Designing a nanobody against a DNA-binding protein from Bacilli

The target is a DNA-binding protein from Bacilli, possibly a single domain of it. Its site combines helical surface with loops that carry both hydrophobic and polar side chains.

Target sequence: MKFELEASDLEKITNDVIANVSAALIPKIEEMFMVISSQDELLTKKQVYENILKCTAATADELYFNRPDFPTLDLPSLPGVPRQHKRYSRKAVEAWIAANTKGRP

Starting nanobody: QVQLVESGGGLVQAGGSLRLSCAASRSDFNIYIMGWYRQAPGKQRELVADILKNGGADYADSVKGRFTIARDNAKNTAYLQMNSLKPEDTAVYYCNAIVYGGGLLALWGQGTQVTVSS

Modelled complex:
Amino acid sequence: MKFELEASDLEKITNDVIANVSAALIPKIEEMFMVISSQDELLTKKQVYENILKCTAATADELYFNRPDFPTLDLPSLPGVPRQHKRYSRKAVEAWIAANTKGRP
Amino acid sequence: QVQLVESGGGLVQAGGSLRLSCAASRSDFNIYIMGWYRQAPGKQRELVADILKNGGADYADSVKGRFTIARDNAKNTAYLQMNSLKPEDTAVYYCNAIVYGGGLLALWGQGTQVTVSS
Repeated sequence: MKFELEASDLEKITNDVIANVSAALIPKIEEMFMVISSQDELLTKKQVYENILKCTAATADELYFNRPDFPTLDLPSLPGVPRQHKRYSRKAVEAWIAANTKGRP
Repeated sequence: QVQLVESGGGLVQAGGSLRLSCAASRSDFNIYIMGWYRQAPGKQRELVADILKNGGADYADSVKGRFTIARDNAKNTAYLQMNSLKPEDTAVYYCNAIVYGGGLLALWGQGTQVTVSS
């Protein structure tokens, strides 16, 4: 189908499709996130360095936790309440390790 | 609809022990993290201990070695065993739970007073 005023019509139709697809996908993405999270494991810092990284806390801080790209989870808190200990997704940590083991900076 | 019910607070002499309990009103509800915060008069509320579903626990430095947190996932109940209590442990202790209900939410108990006399 070809349109000369059609360029703006095609852009509008494309944008409407993107918007409708996004609106339909957002609930499914949230549902998939819940499924993935139920198959994932929440970990403490100690569990990460002892069970996954298999190193001391000091070594893990120096090589992993202090890196700005090392994955952490944000958890809800109340205003004025001190921040909870940092938490980690097992799957996110393992994926980060895989990505950083295969490549060099 | 999920409520946290705390128990086990009270008055105790220095060196004594108390055991706090925090039970969710429903056992079929998924709670990711359970724990305790405390607030002494004139101070900000601080994390004391928390525990994940897999048993991974964290403690504030000030209670490490004296307090032990545990949970029974089948009952959605957490326990805080507080040994070698000191006057500086005097505070209102609040149970906390991180749950899912359309997003991650924090639930709080009403608090229980712990008073440690010298």

Residues are numbered sequentially along each chain, not by an antibody scheme. All structures and binding effects here are computed rather than measured, and may be mistaken. Each candidate makes substitutions in the template, the best nanobody so far, and is compared with it. CDR1, CDR2 and CDR3 are the nanobody's binding loops.

Candidate 1. What follows from Leu52 to Phe in CDR2 and Ile98 to Val in CDR3? Prediction: affinity decreases sharply, and no reliable complex emerges. In the template, Leu52 nestles against target Leu42, Leu43, Thr44 and Arg87, while Ile98 rests on target Pro76. A ring may crowd the first spot, or the shorter valine may underfill the second. The template stays.

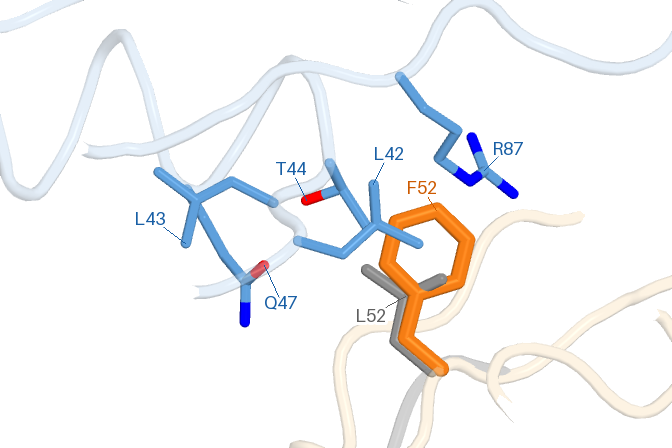
Leu52 to Phe, overlaid on the template's pose near target Leu42, Thr44 and Arg87, with the old side chain gray, the new orange and target residues blue. Dashes in these pictures mark polar contacts in a single prediction; the text follows the consensus of the predictions, so the two can differ.

Candidate 2. How does the nanobody fare with Tyr32 to Val in CDR1 and Ile98 to Phe? Prediction: computed binding goes up. Phe98 extends the old contact with target Pro76 to Leu75 and Leu78, plausibly because a broad ring covers this hydrophobic loop better. Val32 grazes target Leu42, where tyrosine had no lasting contact. Either could contribute, and both enter the template.

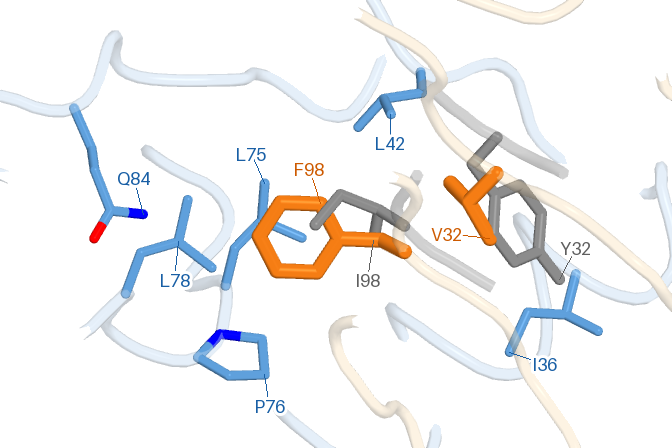
Ile98 to Phe and Tyr32 to Val, with target Leu42, Leu75, Pro76 and Leu78.

Candidate 3. What about Gly56 to Lys in CDR2 with Leu104 to Ile in CDR3? Prediction: a steep fall in affinity, with no dependable binding position. Gly56 lies at the edge of target Thr44 and Gln47, where a long side chain may not fit. Leu104 contacts target Met32 and Pro76, a fit that isoleucine's earlier branch could disturb. Neither is kept.

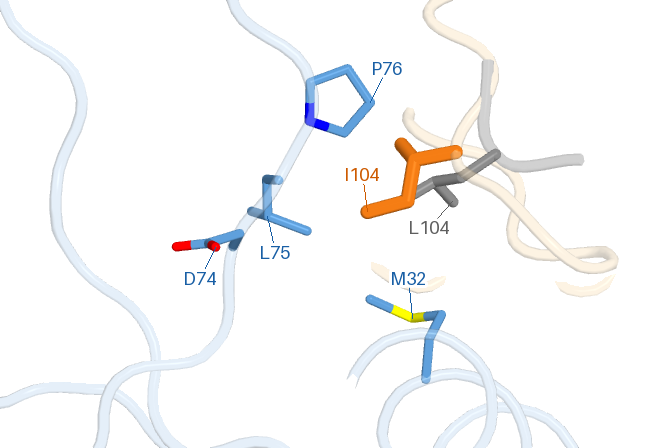
Leu104 to Ile, overlaid on the template's pose near target Met32 and Pro76.

Candidate 4. Where do Asn30 to Ile in CDR1 and Asn54 to Gly in CDR2 lead? Prediction: affinity increases. Position 30 trades a hydrogen bond to the backbone of target Ile36 for hydrophobic contact with that residue. Gly54 gives up hydrogen bonds to target Glu41, Gln47 and the Leu42 backbone, while the nanobody's Lys53 gains one to target Ser38. Polar bonds compete with water, so those lost may have been worth little. Both substitutions carry forward.

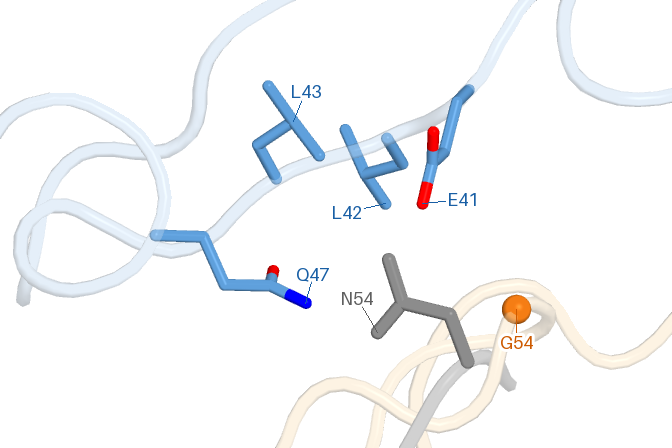
Asn54 to Gly, with target Glu41, Leu42 and Gln47.

Candidate 5. What is the effect of Ala57 to Asn in CDR2 and Tyr100 to Phe in CDR3? Prediction: computed binding is essentially unchanged. Position 57 only brushes target Thr44, before and after. Phe100 keeps tyrosine's contacts with target Met32 and Ile36 and adds target Phe33, suggesting that the hydroxyl is dispensable. The template is retained.

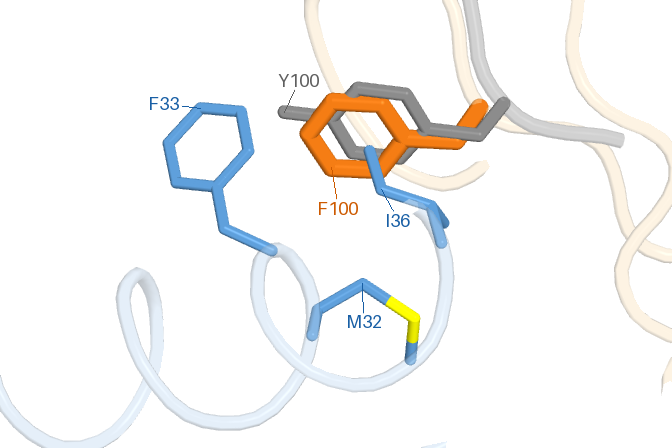
Tyr100 to Phe, with target Met32, Phe33 and Ile36.

Candidate 6. What happens with Val32 to Leu and Ile33 to Trp, both in CDR1? Prediction: computed binding drops heavily, leaving the complex uncertain. The template's Ile33 fits against target Leu42, Leu75 and Arg87, and Val32 skims target Ile36 and Leu42. Both replacements add bulk, and tryptophan especially may lack room. The pair is dropped.

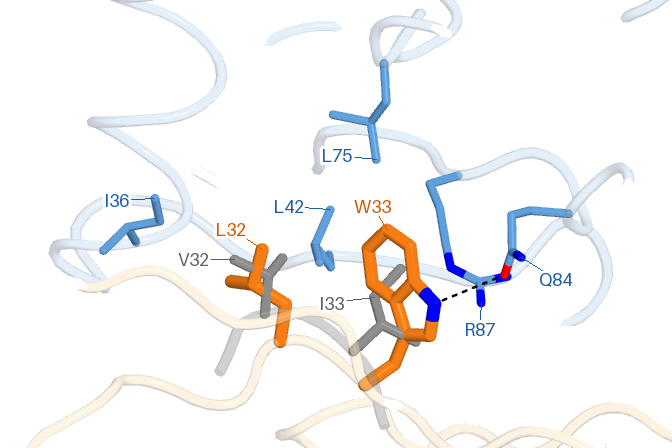
Ile33 to Trp and Val32 to Leu, with target Ile36, Leu42, Leu75 and Arg87.

Candidate 7. How do Val32 to Tyr and Phe98 to Ile play out in the current template? Prediction: affinity decreases greatly, and the nanobody cannot be placed with confidence. Restoring these starting residues removes the ring that covers target Leu75, Pro76 and Leu78, and puts bulk back near target Ile36 and Leu42. This supports the Val32 and Phe98 pair without separating their roles, and both stay.

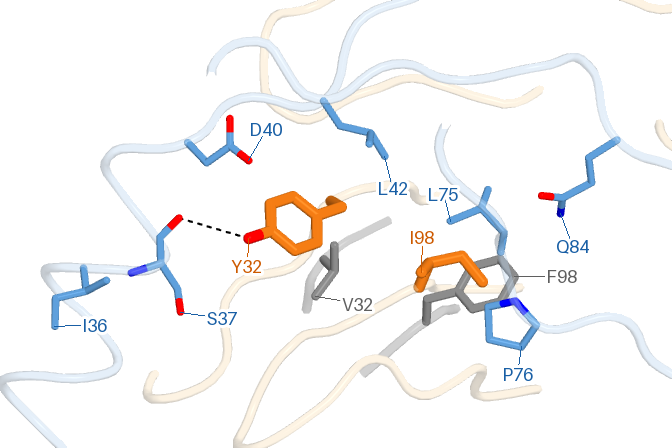
Phe98 to Ile and Val32 to Tyr, with target Ile36, Leu42, Leu75 and Pro76.

Candidate 8. What comes of Asp58 to Asn in CDR2 with Tyr100 to Lys? Prediction: a large loss of affinity, without a credible bound arrangement. Asp58 forms a hydrogen bond to target His85 and a salt bridge to target Arg87, and neutral asparagine cannot supply that bridge. Lysine meanwhile replaces a ring with a charged chain beside hydrophobic target Met32 and Ile36. Either could be costly, and the template stands.

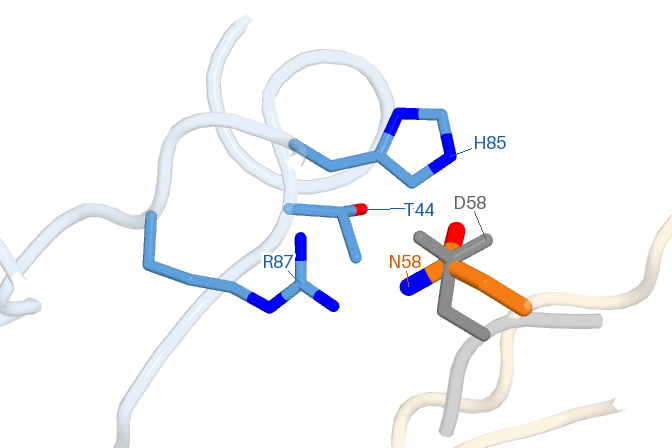
Asp58 to Asn, with target Thr44, His85 and Arg87.

Candidate 9. What do Asp50 to Tyr in CDR2 and Leu104 to Tyr do? Prediction: computed binding goes far down, and no trustworthy complex forms. Asp50 also makes a salt bridge to target Arg87, which tyrosine cannot replace. Leu104, now against target Leu75 and Pro76, gives way to a larger ring that may fit poorly. Neither is adopted.

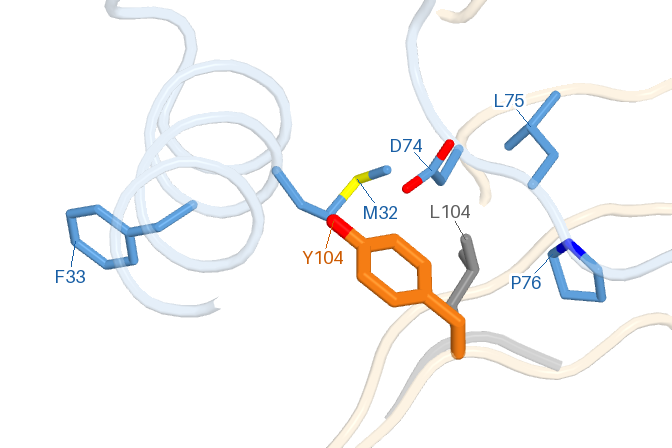
Leu104 to Tyr, overlaid on the template's pose near target Met32, Leu75 and Pro76.

Candidate 10. How does CDR3 respond to Phe98 to Tyr and Leu104 to His? Prediction: affinity falls sharply, with the nanobody's position unresolved. Both template residues lie against target Leu75 and Pro76, and Phe98 also reaches target Leu78. The new hydroxyl and imidazole may be polar groups that this greasy surface cannot satisfy. The template is unchanged.

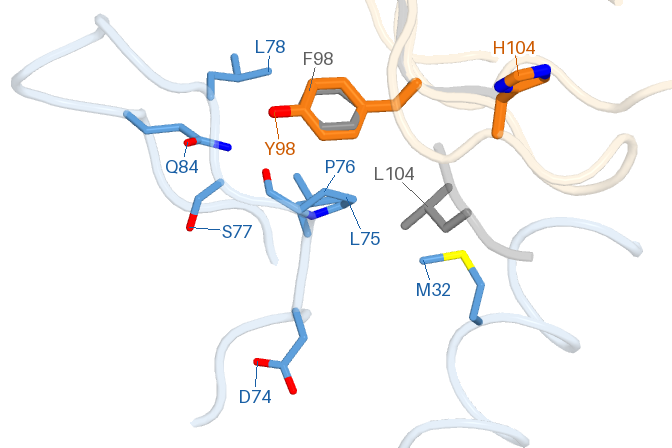
Phe98 to Tyr and Leu104 to His, overlaid on the template's pose near target Leu75, Pro76 and Leu78.

Candidate 11. What results from Lys53 to Ile in CDR2 and Leu105 to Thr in CDR3? Prediction: affinity increases. Lys53 touched target Ile36 and hydrogen-bonded to target Ser38, whereas Ile53 only grazes target Val35 and Leu42. Position 105 has no lasting contact either way, so the local contacts hardly explain the gain. A subtle resettling may help: the nanobody's Val32, Asp58 and Asn96 gain packing against target Met32, Arg87 and Leu78, respectively. This becomes the template.

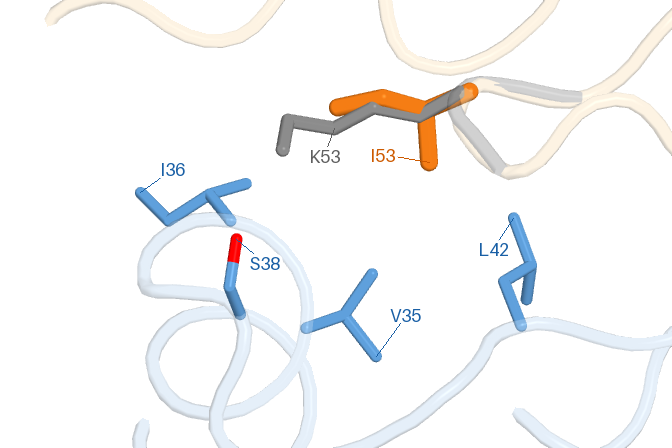
Lys53 to Ile, with target Val35, Ile36, Ser38 and Leu42.

Candidate 12. What about Ile31 to Val and Ile33 to Glu in CDR1? Prediction: computed binding declines steeply, and no convincing complex is found. Ile31 makes no sustained contact, but Ile33 sits against target Leu42 and Leu75. Placing a charge between those leucines is the likelier problem, though it is not tested alone. Both are discarded.

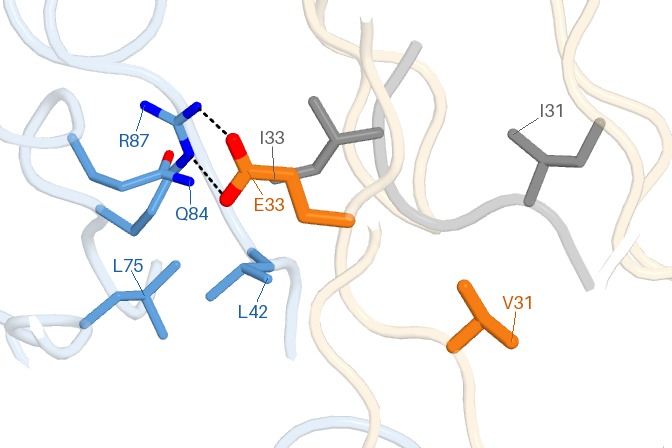
Ile33 to Glu and Ile31 to Val, with target Leu42, Leu75 and Arg87.

Candidate 13. Where does the design stand after Asp58 to Thr and Phe98 to Ile? Prediction: affinity is much lower, and the binding position is doubtful. Threonine lacks the charge that pairs with target Arg87, and isoleucine offers less surface to target Leu75, Pro76 and Leu78. Two separate parts of the interface probably suffer together. The template stays.

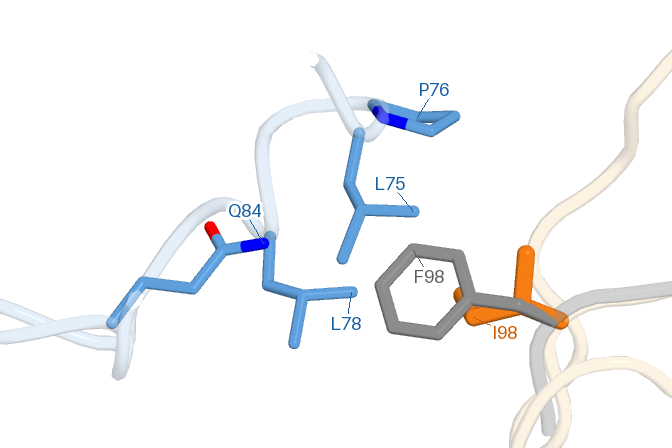
Phe98 to Ile, overlaid on the template's pose near target Leu75, Pro76 and Leu78.

Candidate 14. What follows from Asp58 to Tyr with Tyr100 to Thr? Prediction: computed binding goes down markedly, with no reliable placement. Position 58 again loses its negative charge beside target His85 and Arg87. Small, polar threonine probably cannot cover target Met32 and Ile36 as a ring does. Neither carries forward.

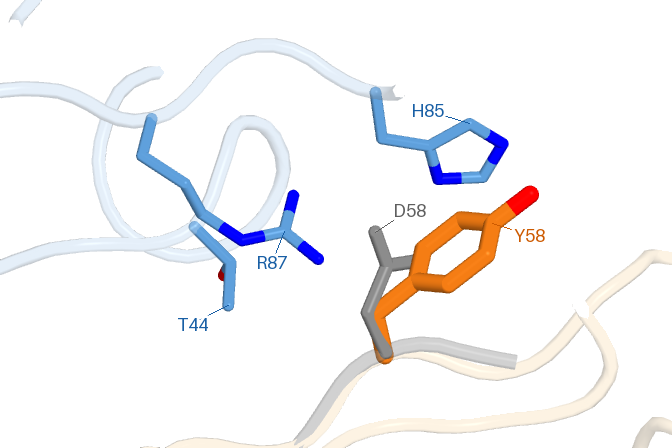
Asp58 to Tyr, overlaid on the template's pose near target Thr44, His85 and Arg87.

Candidate 15. How do Ile30 to Arg and Phe98 to Ile fare together? Prediction: affinity decreases greatly. Arg30 keeps contact with target Ile36 and adds hydrogen bonds to its backbone and to target Ser38. Ile98, however, holds only target Leu78, losing Leu75 and Pro76, and the nanobody's Val32 and Ile33 slip off target Met32 and Leu42. The new polar bonds apparently cannot repay the lost packing, so the template remains.

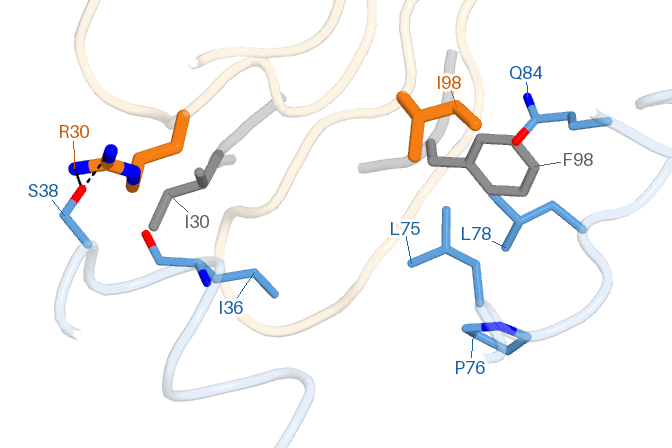
Phe98 to Ile and Ile30 to Arg, with target Ile36, Ser38, Leu75, Pro76 and Leu78.

Candidate 16. What happens with Asp58 to Leu and, in CDR3, Ala106 to Met? Prediction: computed binding drops a long way, and the nanobody sits differently. Leu58 lies against target Leu42, Leu43, Thr44 and Arg87, without the salt bridge or the hydrogen bond to target His85. Met106 meets target Pro82, where alanine skimmed target Leu78. The charge pair may help hold the original orientation. Neither substitution is kept.

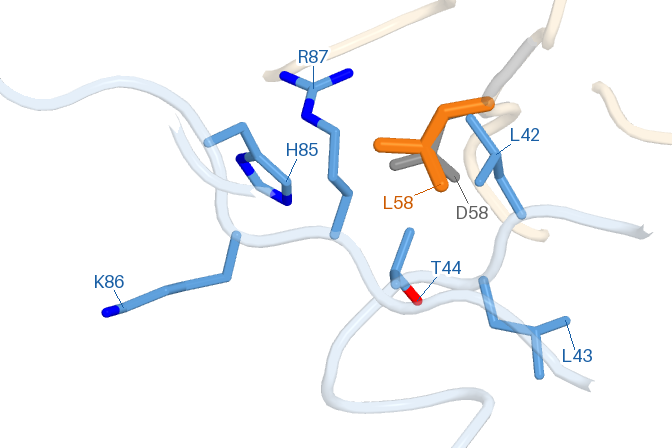
Asp58 to Leu, with the template overlaid on the candidate's pose near target Leu42, Thr44, His85 and Arg87.

Candidate 17. What is the effect of Ile53 to Arg with Phe98 to Ile? Prediction: affinity decreases. Arg53 exchanges glancing contacts with target Val35 and Leu42 for a hydrogen bond to the backbone of target Ile36. Ile98 retains only target Pro76, and the nanobody's Ile33 loses target Leu75. Thinner coverage of the hydrophobic loop is again a plausible cause. The template is kept.

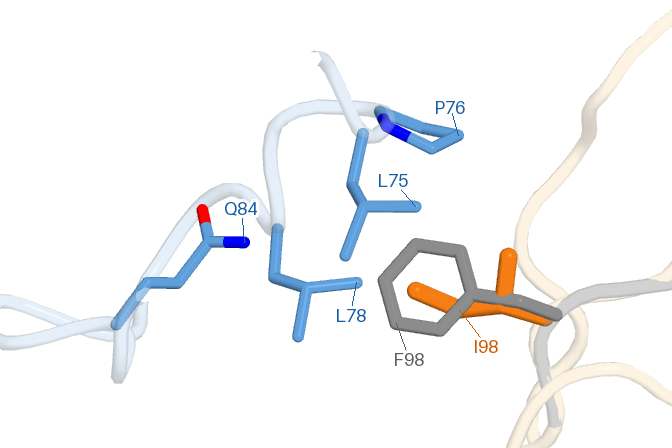
Phe98 to Ile, with target Leu75, Pro76 and Leu78.

The best design is candidate 11, which carries Asn30 to Ile, Tyr32 to Val, Lys53 to Ile, Asn54 to Gly, Ile98 to Phe and Leu105 to Thr. Its predicted binding is far better than the starting nanobody's, and its modelled interface is moderately confident.

Final nanobody: QVQLVESGGGLVQAGGSLRLSCAASRSDFIIVIMGWYRQAPGKQRELVADILIGGGADYADSVKGRFTIARDNAKNTAYLQMNSLKPEDTAVYYCNAFVYGGGLTALWGQGTQVTVSS

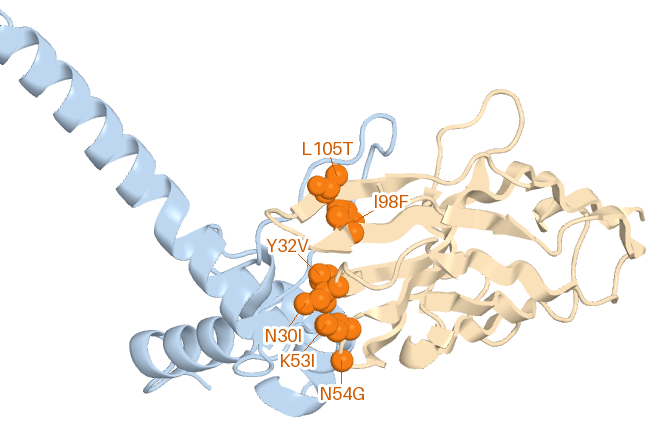
The whole final complex, with the target pale blue, the nanobody pale orange and side chains that differ from the start as orange spheres.

What does this target want? Substitutions came in pairs, so preferences at single positions are inferences. The predictions favor hydrophobic cover for target Leu75, Pro76 and Leu78, supplied by the nanobody's Phe98 and Leu104. Its framework residues Tyr37 and Trp108 extend that cover across target Leu78 and Val81. Against target Met32 and Ile36, they favor a ring at nanobody position 100, either Tyr or Phe, alongside Ile30 and a compact Val32. Around target Leu42, the nanobody's medium-sized aliphatic Ile33 and Leu52 appear to fit well.

Target Arg87 is the main charged anchor, and the predictions favor keeping both the nanobody's Asp50 and Asp58 opposite it, with Asp58 also bonding to target His85. They argue against removing those charges, enlarging nanobody positions 32, 33, 52 or 56, replacing Phe98 or Leu104, and putting charge at positions 33 or 100. Extra hydrogen bonds from the nanobody's positions 30 and 53 do not appear to make up for lost hydrophobic packing.